# Recognizing a strand and a proline loop on a RimJ/RimL acetyltransferase

A proline in a surface loop marks one end of this site, beside a β-strand lined with charged and nonpolar side chains. The target was a RimJ/RimL family protein N-acetyltransferase from Hyphomicrobiales, and the binder a 65-residue miniprotein. All structures were modeled, and the binding effects estimated from them have not been tested experimentally.

Target sequence: MSAAVIPTLETPRLTLRGFAPGDVETFAGFYASEASRFVGGPEDLVSTWKRIAAYAGCWSLRGYGKFVVVEKASGRTVGIVGPTFPEGWPEPEIGWTVLPEFEGRGYAAEAALRAITFVYDELGWSTAMSAIFPGNNRSFRLADRLGARHEGAVEVKPYGMLEIWRHLAPADFRAHHARIQ

Starting binder: MRLELGPRFTRRKARRLARRLRAAGLKDVRVEPYEGGYRVAVELESRDEFLLAMAINRRVRDEPD

Modelled complex:
Amino acid sequence: MSAAVIPTLETPRLTLRGFAPGDVETFAGFYASEASRFVGGPEDLVSTWKRIAAYAGCWSLRGYGKFVVVEKASGRTVGIVGPTFPEGWPEPEIGWTVLPEFEGRGYAAEAALRAITFVYDELGWSTAMSAIFPGNNRSFRLADRLGARHEGAVEVKPYGMLEIWRHLAPADFRAHHARIQ
Amino acid sequence: MRLELGPRFTRRKARRLARRLRAAGLKDVRVEPYEGGYRVAVELESRDEFLLAMAINRRVRDEPD
């Protein structure tokens, strides 16, 4: 199967697009800083390049992957959102990262909602979970806001025990989204 | 792969979950006190075991105590 165009997704304020070469430089400062502690950082530029390459490569290897989140109004990069399924993980997960200067604007919720809708409506997934680092209270609150339930924790190399938050099943998720949008 | 379910089951519900997991063929299932309640720890050998454990967990969580 040859890879087709990675889809571009839209929300009222955000564009979700595939990775481009300049994105490594854009995210390098974040992944080198303590702000990345809940996604496996801090790390050096070589590690960041490998991470971004893996995110982009997931599209070729799995048929889906993460998106770069861009604010429409400014063209600025906000973060990363979407499904991933590295080898050795127990199931795919939905991740979300918003760069610190964009926190508190509802962007993670807006992007995560669109990404979960994508995996349910376009990929036909019947369930989804997020694997969240212990102590990541912002992400616990977002998972709760999206209607997810905490199920427990599972060991995921190289990160150790991550918290499992199970998203609502497709019909319930759509109903929940309609009420809070 | 270590899986922890809970963490805030009653003792009764944790013991029920552990029995169901063992009956389904999962090995090395332990009920552990945790933060004022109980969790169930399982050593998993495969992704299929993870999916099975999670399905059983969901059913037990929704049952009355």

In the starting model, binder strand 1 and the following loop ran along the target strand, with R2, E4 and G6 forming backbone hydrogen bonds to target E155, A153 and E151. Binder helix 2 stretched from the target's P90 loop to R149. This binder served as the initial working design, the standard against which candidates were compared until one replaced it.

## Strand 1 and the face of helix 2

L5S+L51Q was predicted to diminish binding sharply. L5 in strand 1 had only grazed target E151 and G152, and L51 in helix 2 had grazed E91. Despite new contacts elsewhere, binder G6 lost its backbone bond to E151 and P7 left H150. The leucines may have supported the binder's own fold.

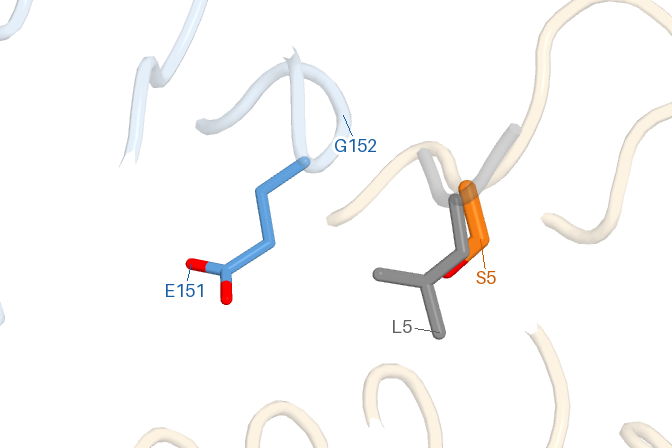
L5S near target E151 and G152, with the old side chain gray, the new one orange and target residues blue. Dashes in these pictures mark polar contacts in a single prediction; the text follows the consensus of the predictions, so the two can differ.

With E35R+N57Q, predicted affinity was much lower. Loop residue 35, previously without a steady contact, reached target F85, W89 and P90, while helix residue 57 left E151 for D121, E122 and L123. These contacts belonged to a different pose, so they did not add to the original interface.

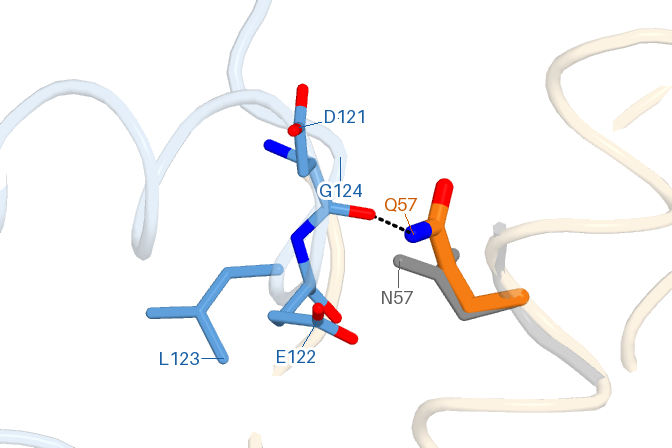
N57Q with target D121, E122, L123 and G124, the old binder laid onto the new pose.

M1R+F50L scored far below the working design. M1, opening strand 1, and F50, in helix 2, had both rested on target P90 and V154, with F50 also reaching E91 and I164. No reliable pose emerged. Adding charge and removing an aromatic ring may both have suited this largely nonpolar patch poorly.

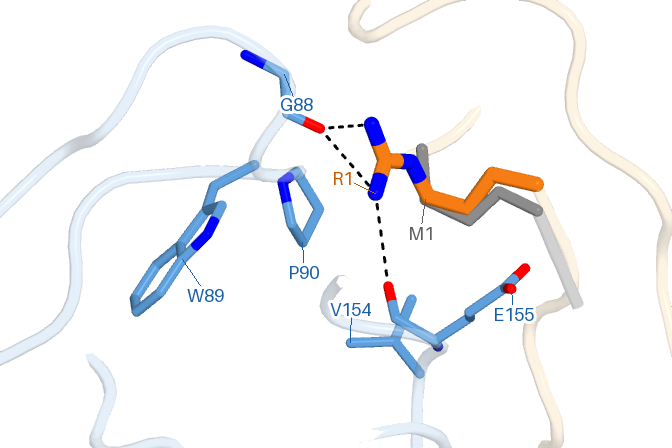
M1R beside target G88, W89, P90, V154 and E155.

E4Y+M54K was expected to reduce affinity greatly. E4 had paired with target A153 and lain against M161, while M54 in helix 2 had packed against E151. Lysine might seem a natural partner for that glutamate, but the candidate could not be placed with confidence.

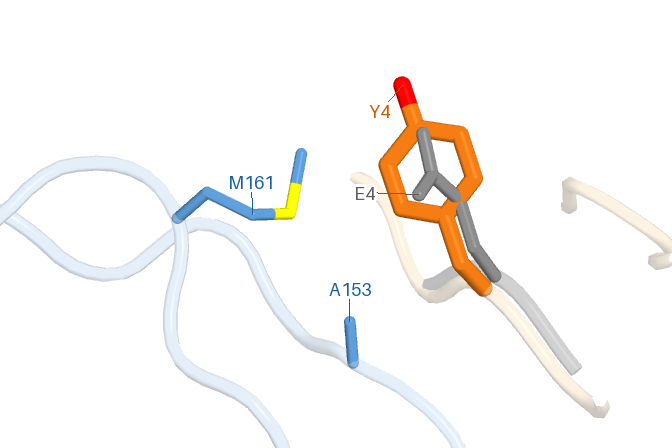
E4Y next to target A153 and M161.

F50L+R61A, both in helix 2, was predicted to be very harmful. Leucine kept target P90 and V154 but lost E91 and I164, and binder M1 slipped off P90. Alanine removed a like-charge encounter with target R149, but also R61's hydrogen bond to the H150 backbone. Both smaller side chains covered less of the target, plausibly outweighing any electrostatic relief.

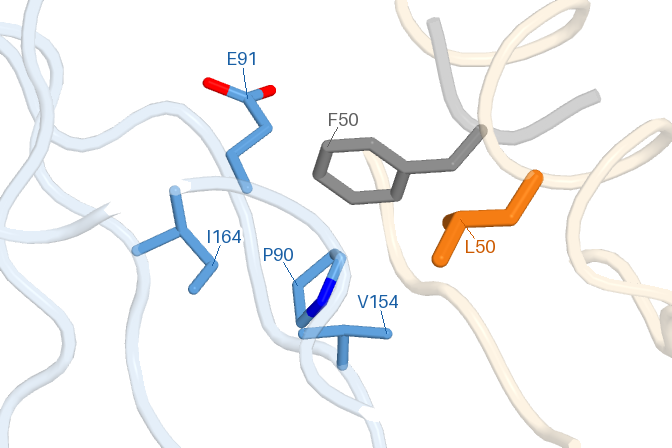
F50L among target P90, E91, V154 and I164.

Predicted affinity fell steeply with L3I+L5H in strand 1. L3 had leaned on target V154, whereas L5 hardly met the target, and the candidate had no dependable pose. As with serine earlier, a more polar residue at position 5 may have been unfavorable, though isoleucine's share could not be separated.

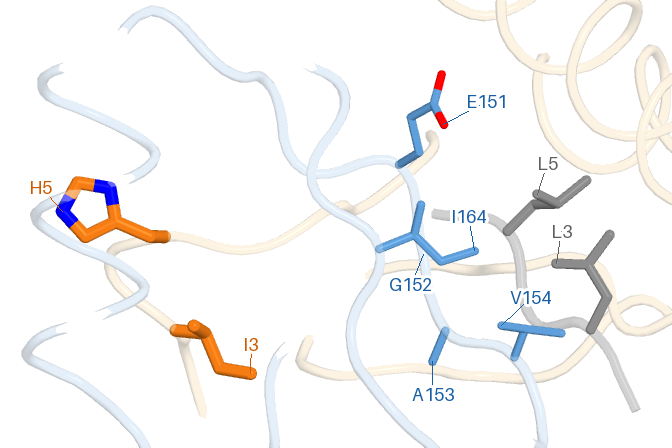
L3I+L5H laid onto the earlier pose, with target E151, G152, A153, V154 and I164.

## The strand pairing and the P90 loop

R2E+E4R, a charge swap along strand 1, scored below the working design. Both positions kept their backbone pairing, and R4 still lay on target M161. Position 2, however, lost M161 and an additional hydrogen bond to E155. A glutamate so near that acidic residue may also have been repelled.

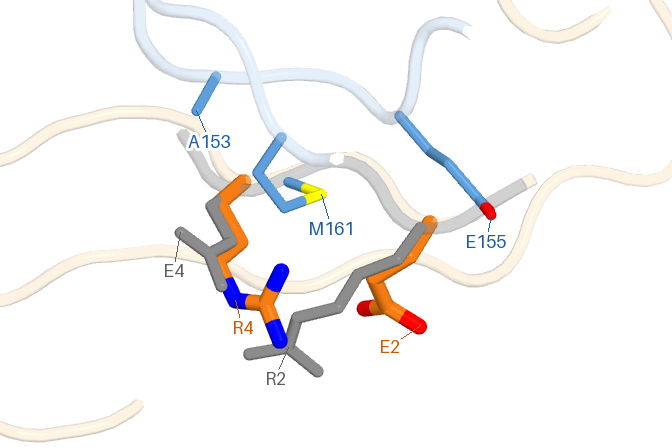
R2E+E4R alongside target A153, E155 and M161.

P7V+F50P was expected to reduce affinity severely. Loop residue P7 had packed against target H150, and F50 had spanned P90 to I164. No convincing complex formed in the model. Proline lacks both phenylalanine's broad surface and a backbone amide hydrogen, so it may have disturbed helix 2 as well as the contact.

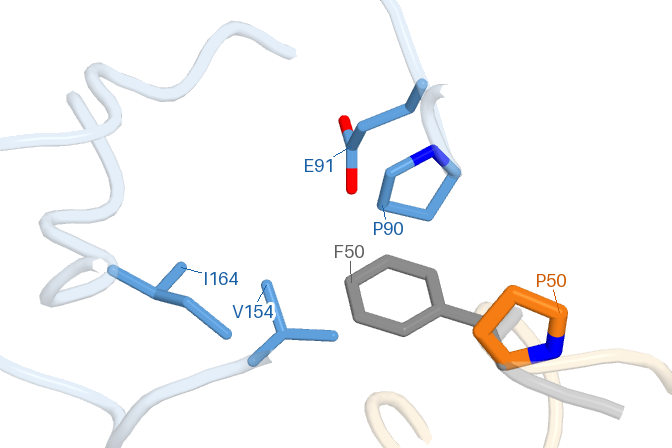
F50P laid onto the earlier pose, with target P90, E91, V154 and I164.

For M1A+R58N, predicted affinity was far lower. Alanine removed most of the side chain that had covered target P90 and V154, while R58 in helix 2 had merely brushed R166. Lost packing at position 1 was a plausible cause, but without a trustworthy pose it remained conjecture.

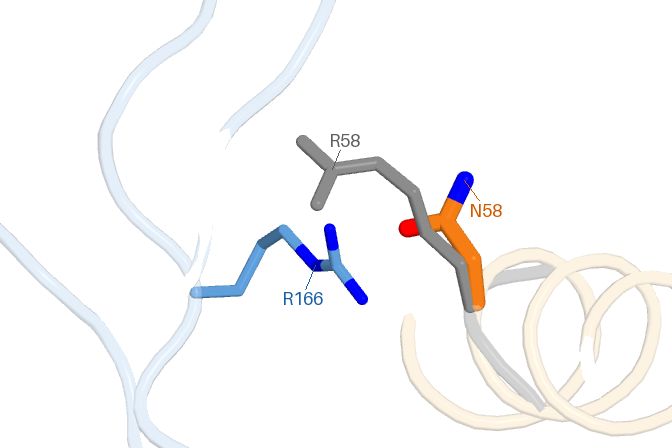
R58N laid onto the earlier pose, near target R166.

M1R+R47N was predicted to diminish binding greatly. R1 retained target P90 and V154 and hydrogen-bonded to the backbones of G88 and E155. In helix 2, N47 kept P90 and bonded to the W89 backbone, but gave up R47's contact with F85. The added bonds may not have repaid the cost of shielding polar groups from water.

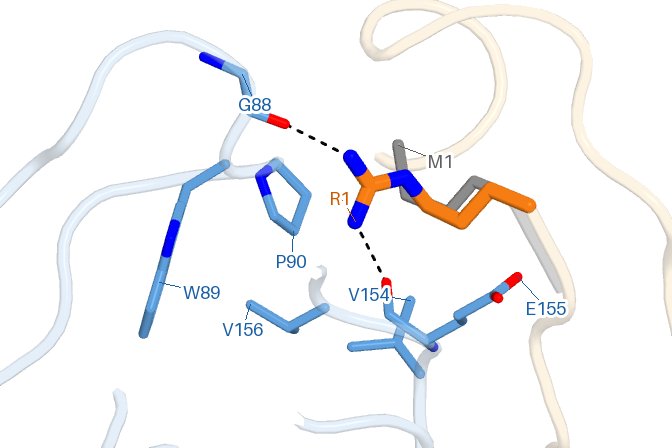
M1R with target G88, W89, P90, V154, E155 and V156.

## The charged surface around R149, E151 and E163

L3V+R61L was predicted to boost binding. Valine preserved strand 1's contact with target V154. In helix 2, leucine gave up the H150 hydrogen bond but packed against R149, probably replacing repulsion with contact along that arginine's hydrocarbon stem. Although binder R2 lost its extra bond to E155, R39 gained G152 and a salt bridge to E163, and N57 bonded to the E151 backbone. Neither substitution could be credited alone, and both passed into the working design.

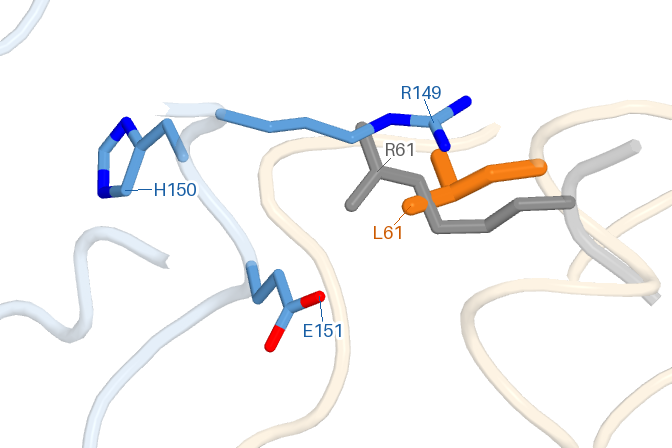
R61L beside target R149, H150 and E151.

R39N+R47E scored far below this new working design. R39, in strand 3, had bridged to target E163, and R47 had rested on P90 and bonded to its backbone. The pose became uncertain, perhaps because removing two positive charges and adding a negative one suited a glutamate-rich site badly.

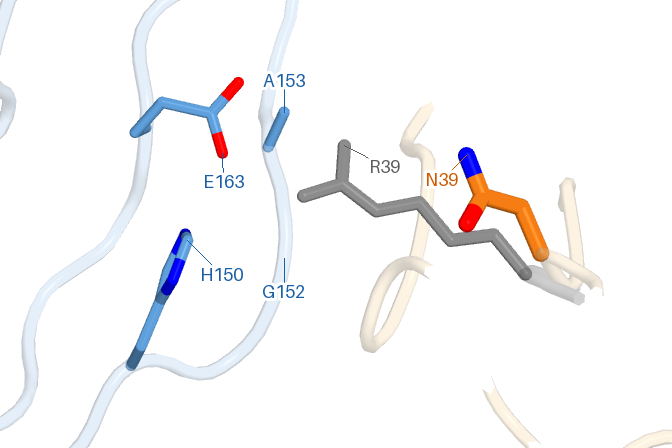
R39N laid onto the earlier pose, with target H150, G152, A153 and E163.

R2L+V3E was predicted to be strongly harmful. R2 had paired with target E155 and touched M161, while V3 had met V154. The model gave no credible arrangement. Placing a carboxylate against a valine, while removing the neighboring positive charge, probably disfavored the strand pairing.

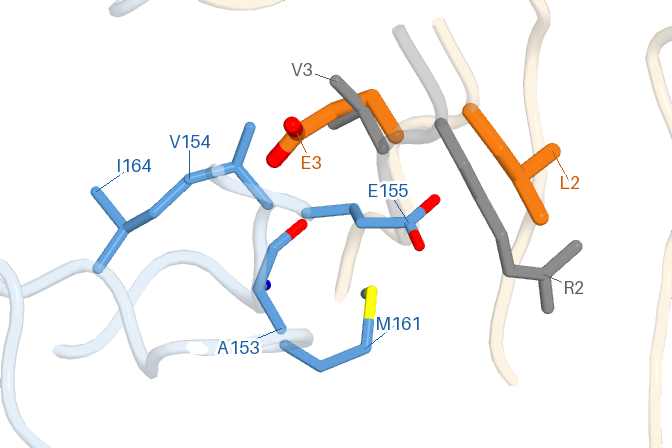
R2L+V3E laid onto the earlier pose, with target A153, V154, E155, M161 and I164.

Y34I+R58K was expected to reduce affinity. Loop residue 34 lost only a glancing contact with target E163. In the working design, R58 formed a salt bridge with E151 despite lying near R166, whereas lysine lost that bridge and sat near the positive R149. Conserving the charge did not conserve the interaction.

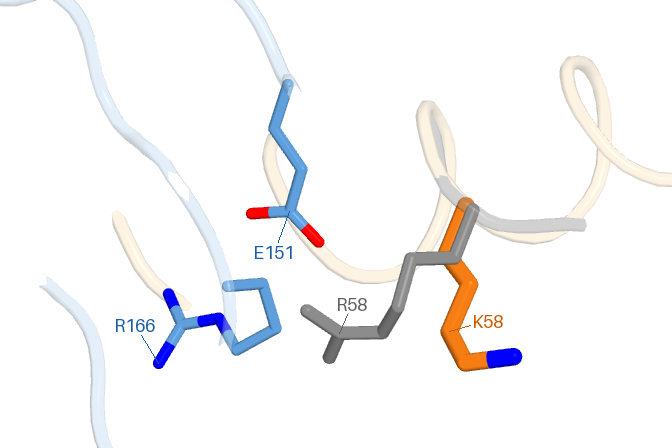
R58K with target E151 and R166.

Predicted affinity was also lower for M54I+R58G in helix 2. Isoleucine kept methionine's contacts with target E151 and I164, but glycine, a poor helix former, could not make the salt bridge. The pose shifted and the strand slipped by two residues, so that binder E4 paired with E155 and G6 with A153.

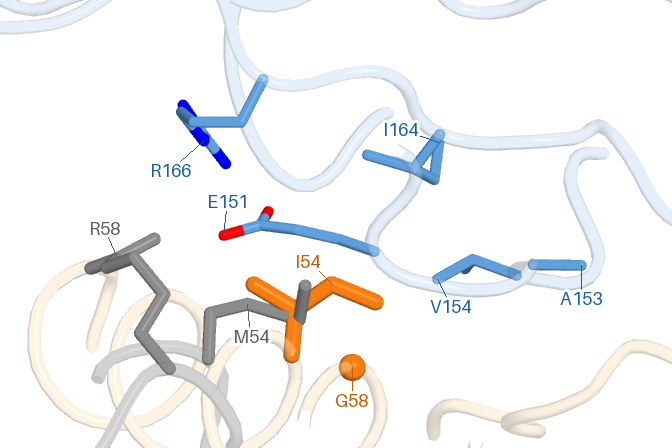
M54I+R58G near target E151, A153, V154, I164 and R166.

R39E+D62N was predicted to diminish binding drastically. The substitutions removed the charge pairing of two salt bridges, from R39 to target E163 and from helix residue D62 to target R149. No pose could be trusted, consistent with a need for complementary charges at one or both positions.

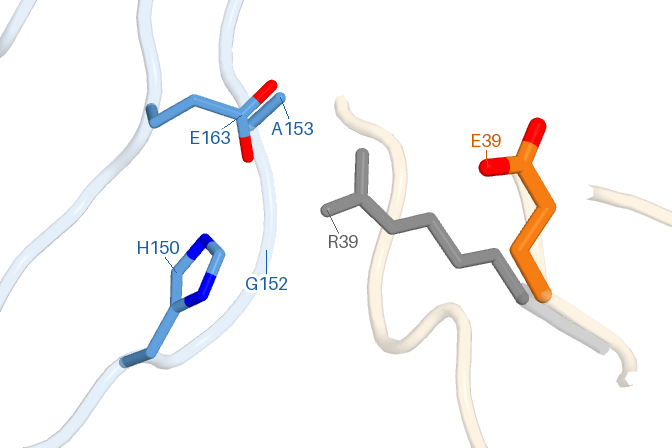
R39E laid onto the earlier pose, with target H150, G152, A153 and E163.

## The surface around E91 and V154

V3A+F50Y was expected to enhance affinity. Alanine traded valine's packing on target V154 for light contacts with A153, V154 and M161. Tyrosine lost I164 but kept an aromatic ring against P90, E91 and V154, and added a hydrogen bond to E91. Its hydroxyl offered a likely explanation, although it was never tested alone. The working design took up both substitutions.

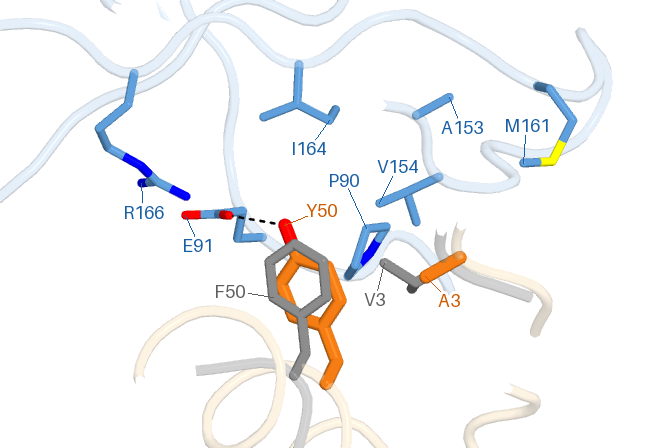
V3A+F50Y with target P90, E91, A153, V154, M161, I164 and R166.

A3S+R47Y scored far below that design. Serine hydrogen-bonded to the target's A153 backbone, but tyrosine only skimmed P90 and E91, where R47 had packed against P90. Weaker loop packing, or a polar group in a nonpolar setting at position 3, may have outweighed the new bond.

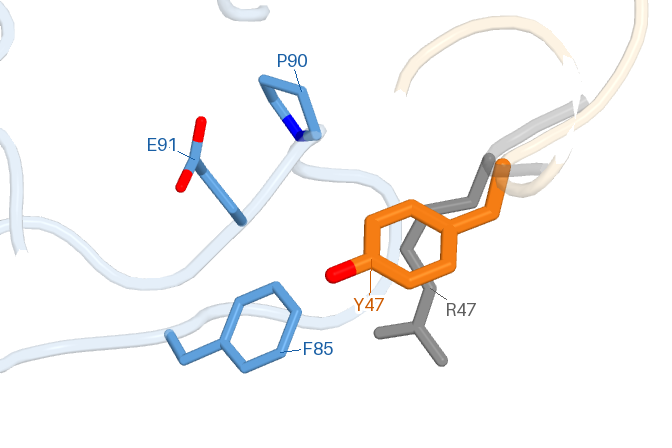
R47Y near target F85, P90 and E91.

## The interface as a whole

The best design differed from the start by L3A+F50Y+R61L. It scored far above the starting binder, and its interface was predicted with confidence.

Final binder: MRAELGPRFTRRKARRLARRLRAAGLKDVRVEPYEGGYRVAVELESRDEYLLAMAINRRVLDEPD

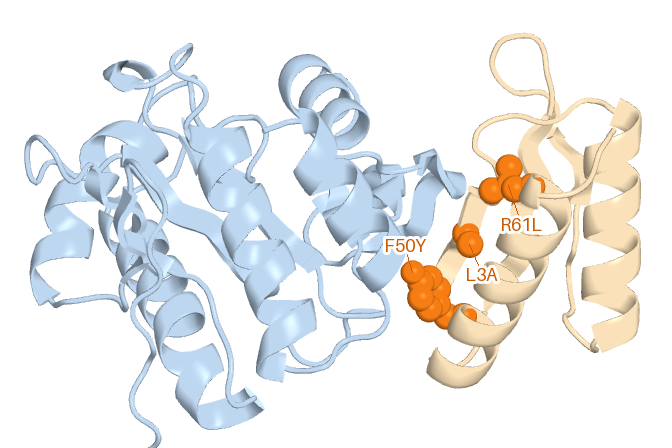
The final complex, with the target pale blue, the binder pale orange and side chains that differ from the start as orange spheres.

Because substitutions came in pairs, preferences at single positions remain inferences. The predictions favored a binder strand held in register, with positions 2, 4 and 6 paired to target E155, A153 and E151, and P7 against H150. They favored methionine at position 1 and an aromatic ring at 50, preferably tyrosine, over target P90 and V154, along with a small nonpolar residue at 3 and leucine at 5.

Around this core, the models preferred binder R47 on target P90, R39 opposite E163, and M54, N57 and R58 around E151. Target R149 was best met by leucine at 61 and aspartate at 62. The predictions argued against polar residues at 3 and 5, a charged or shortened side chain at 1, loss of the ring at 50, broken salt bridges, and new hydrogen bonds gained at the expense of packing.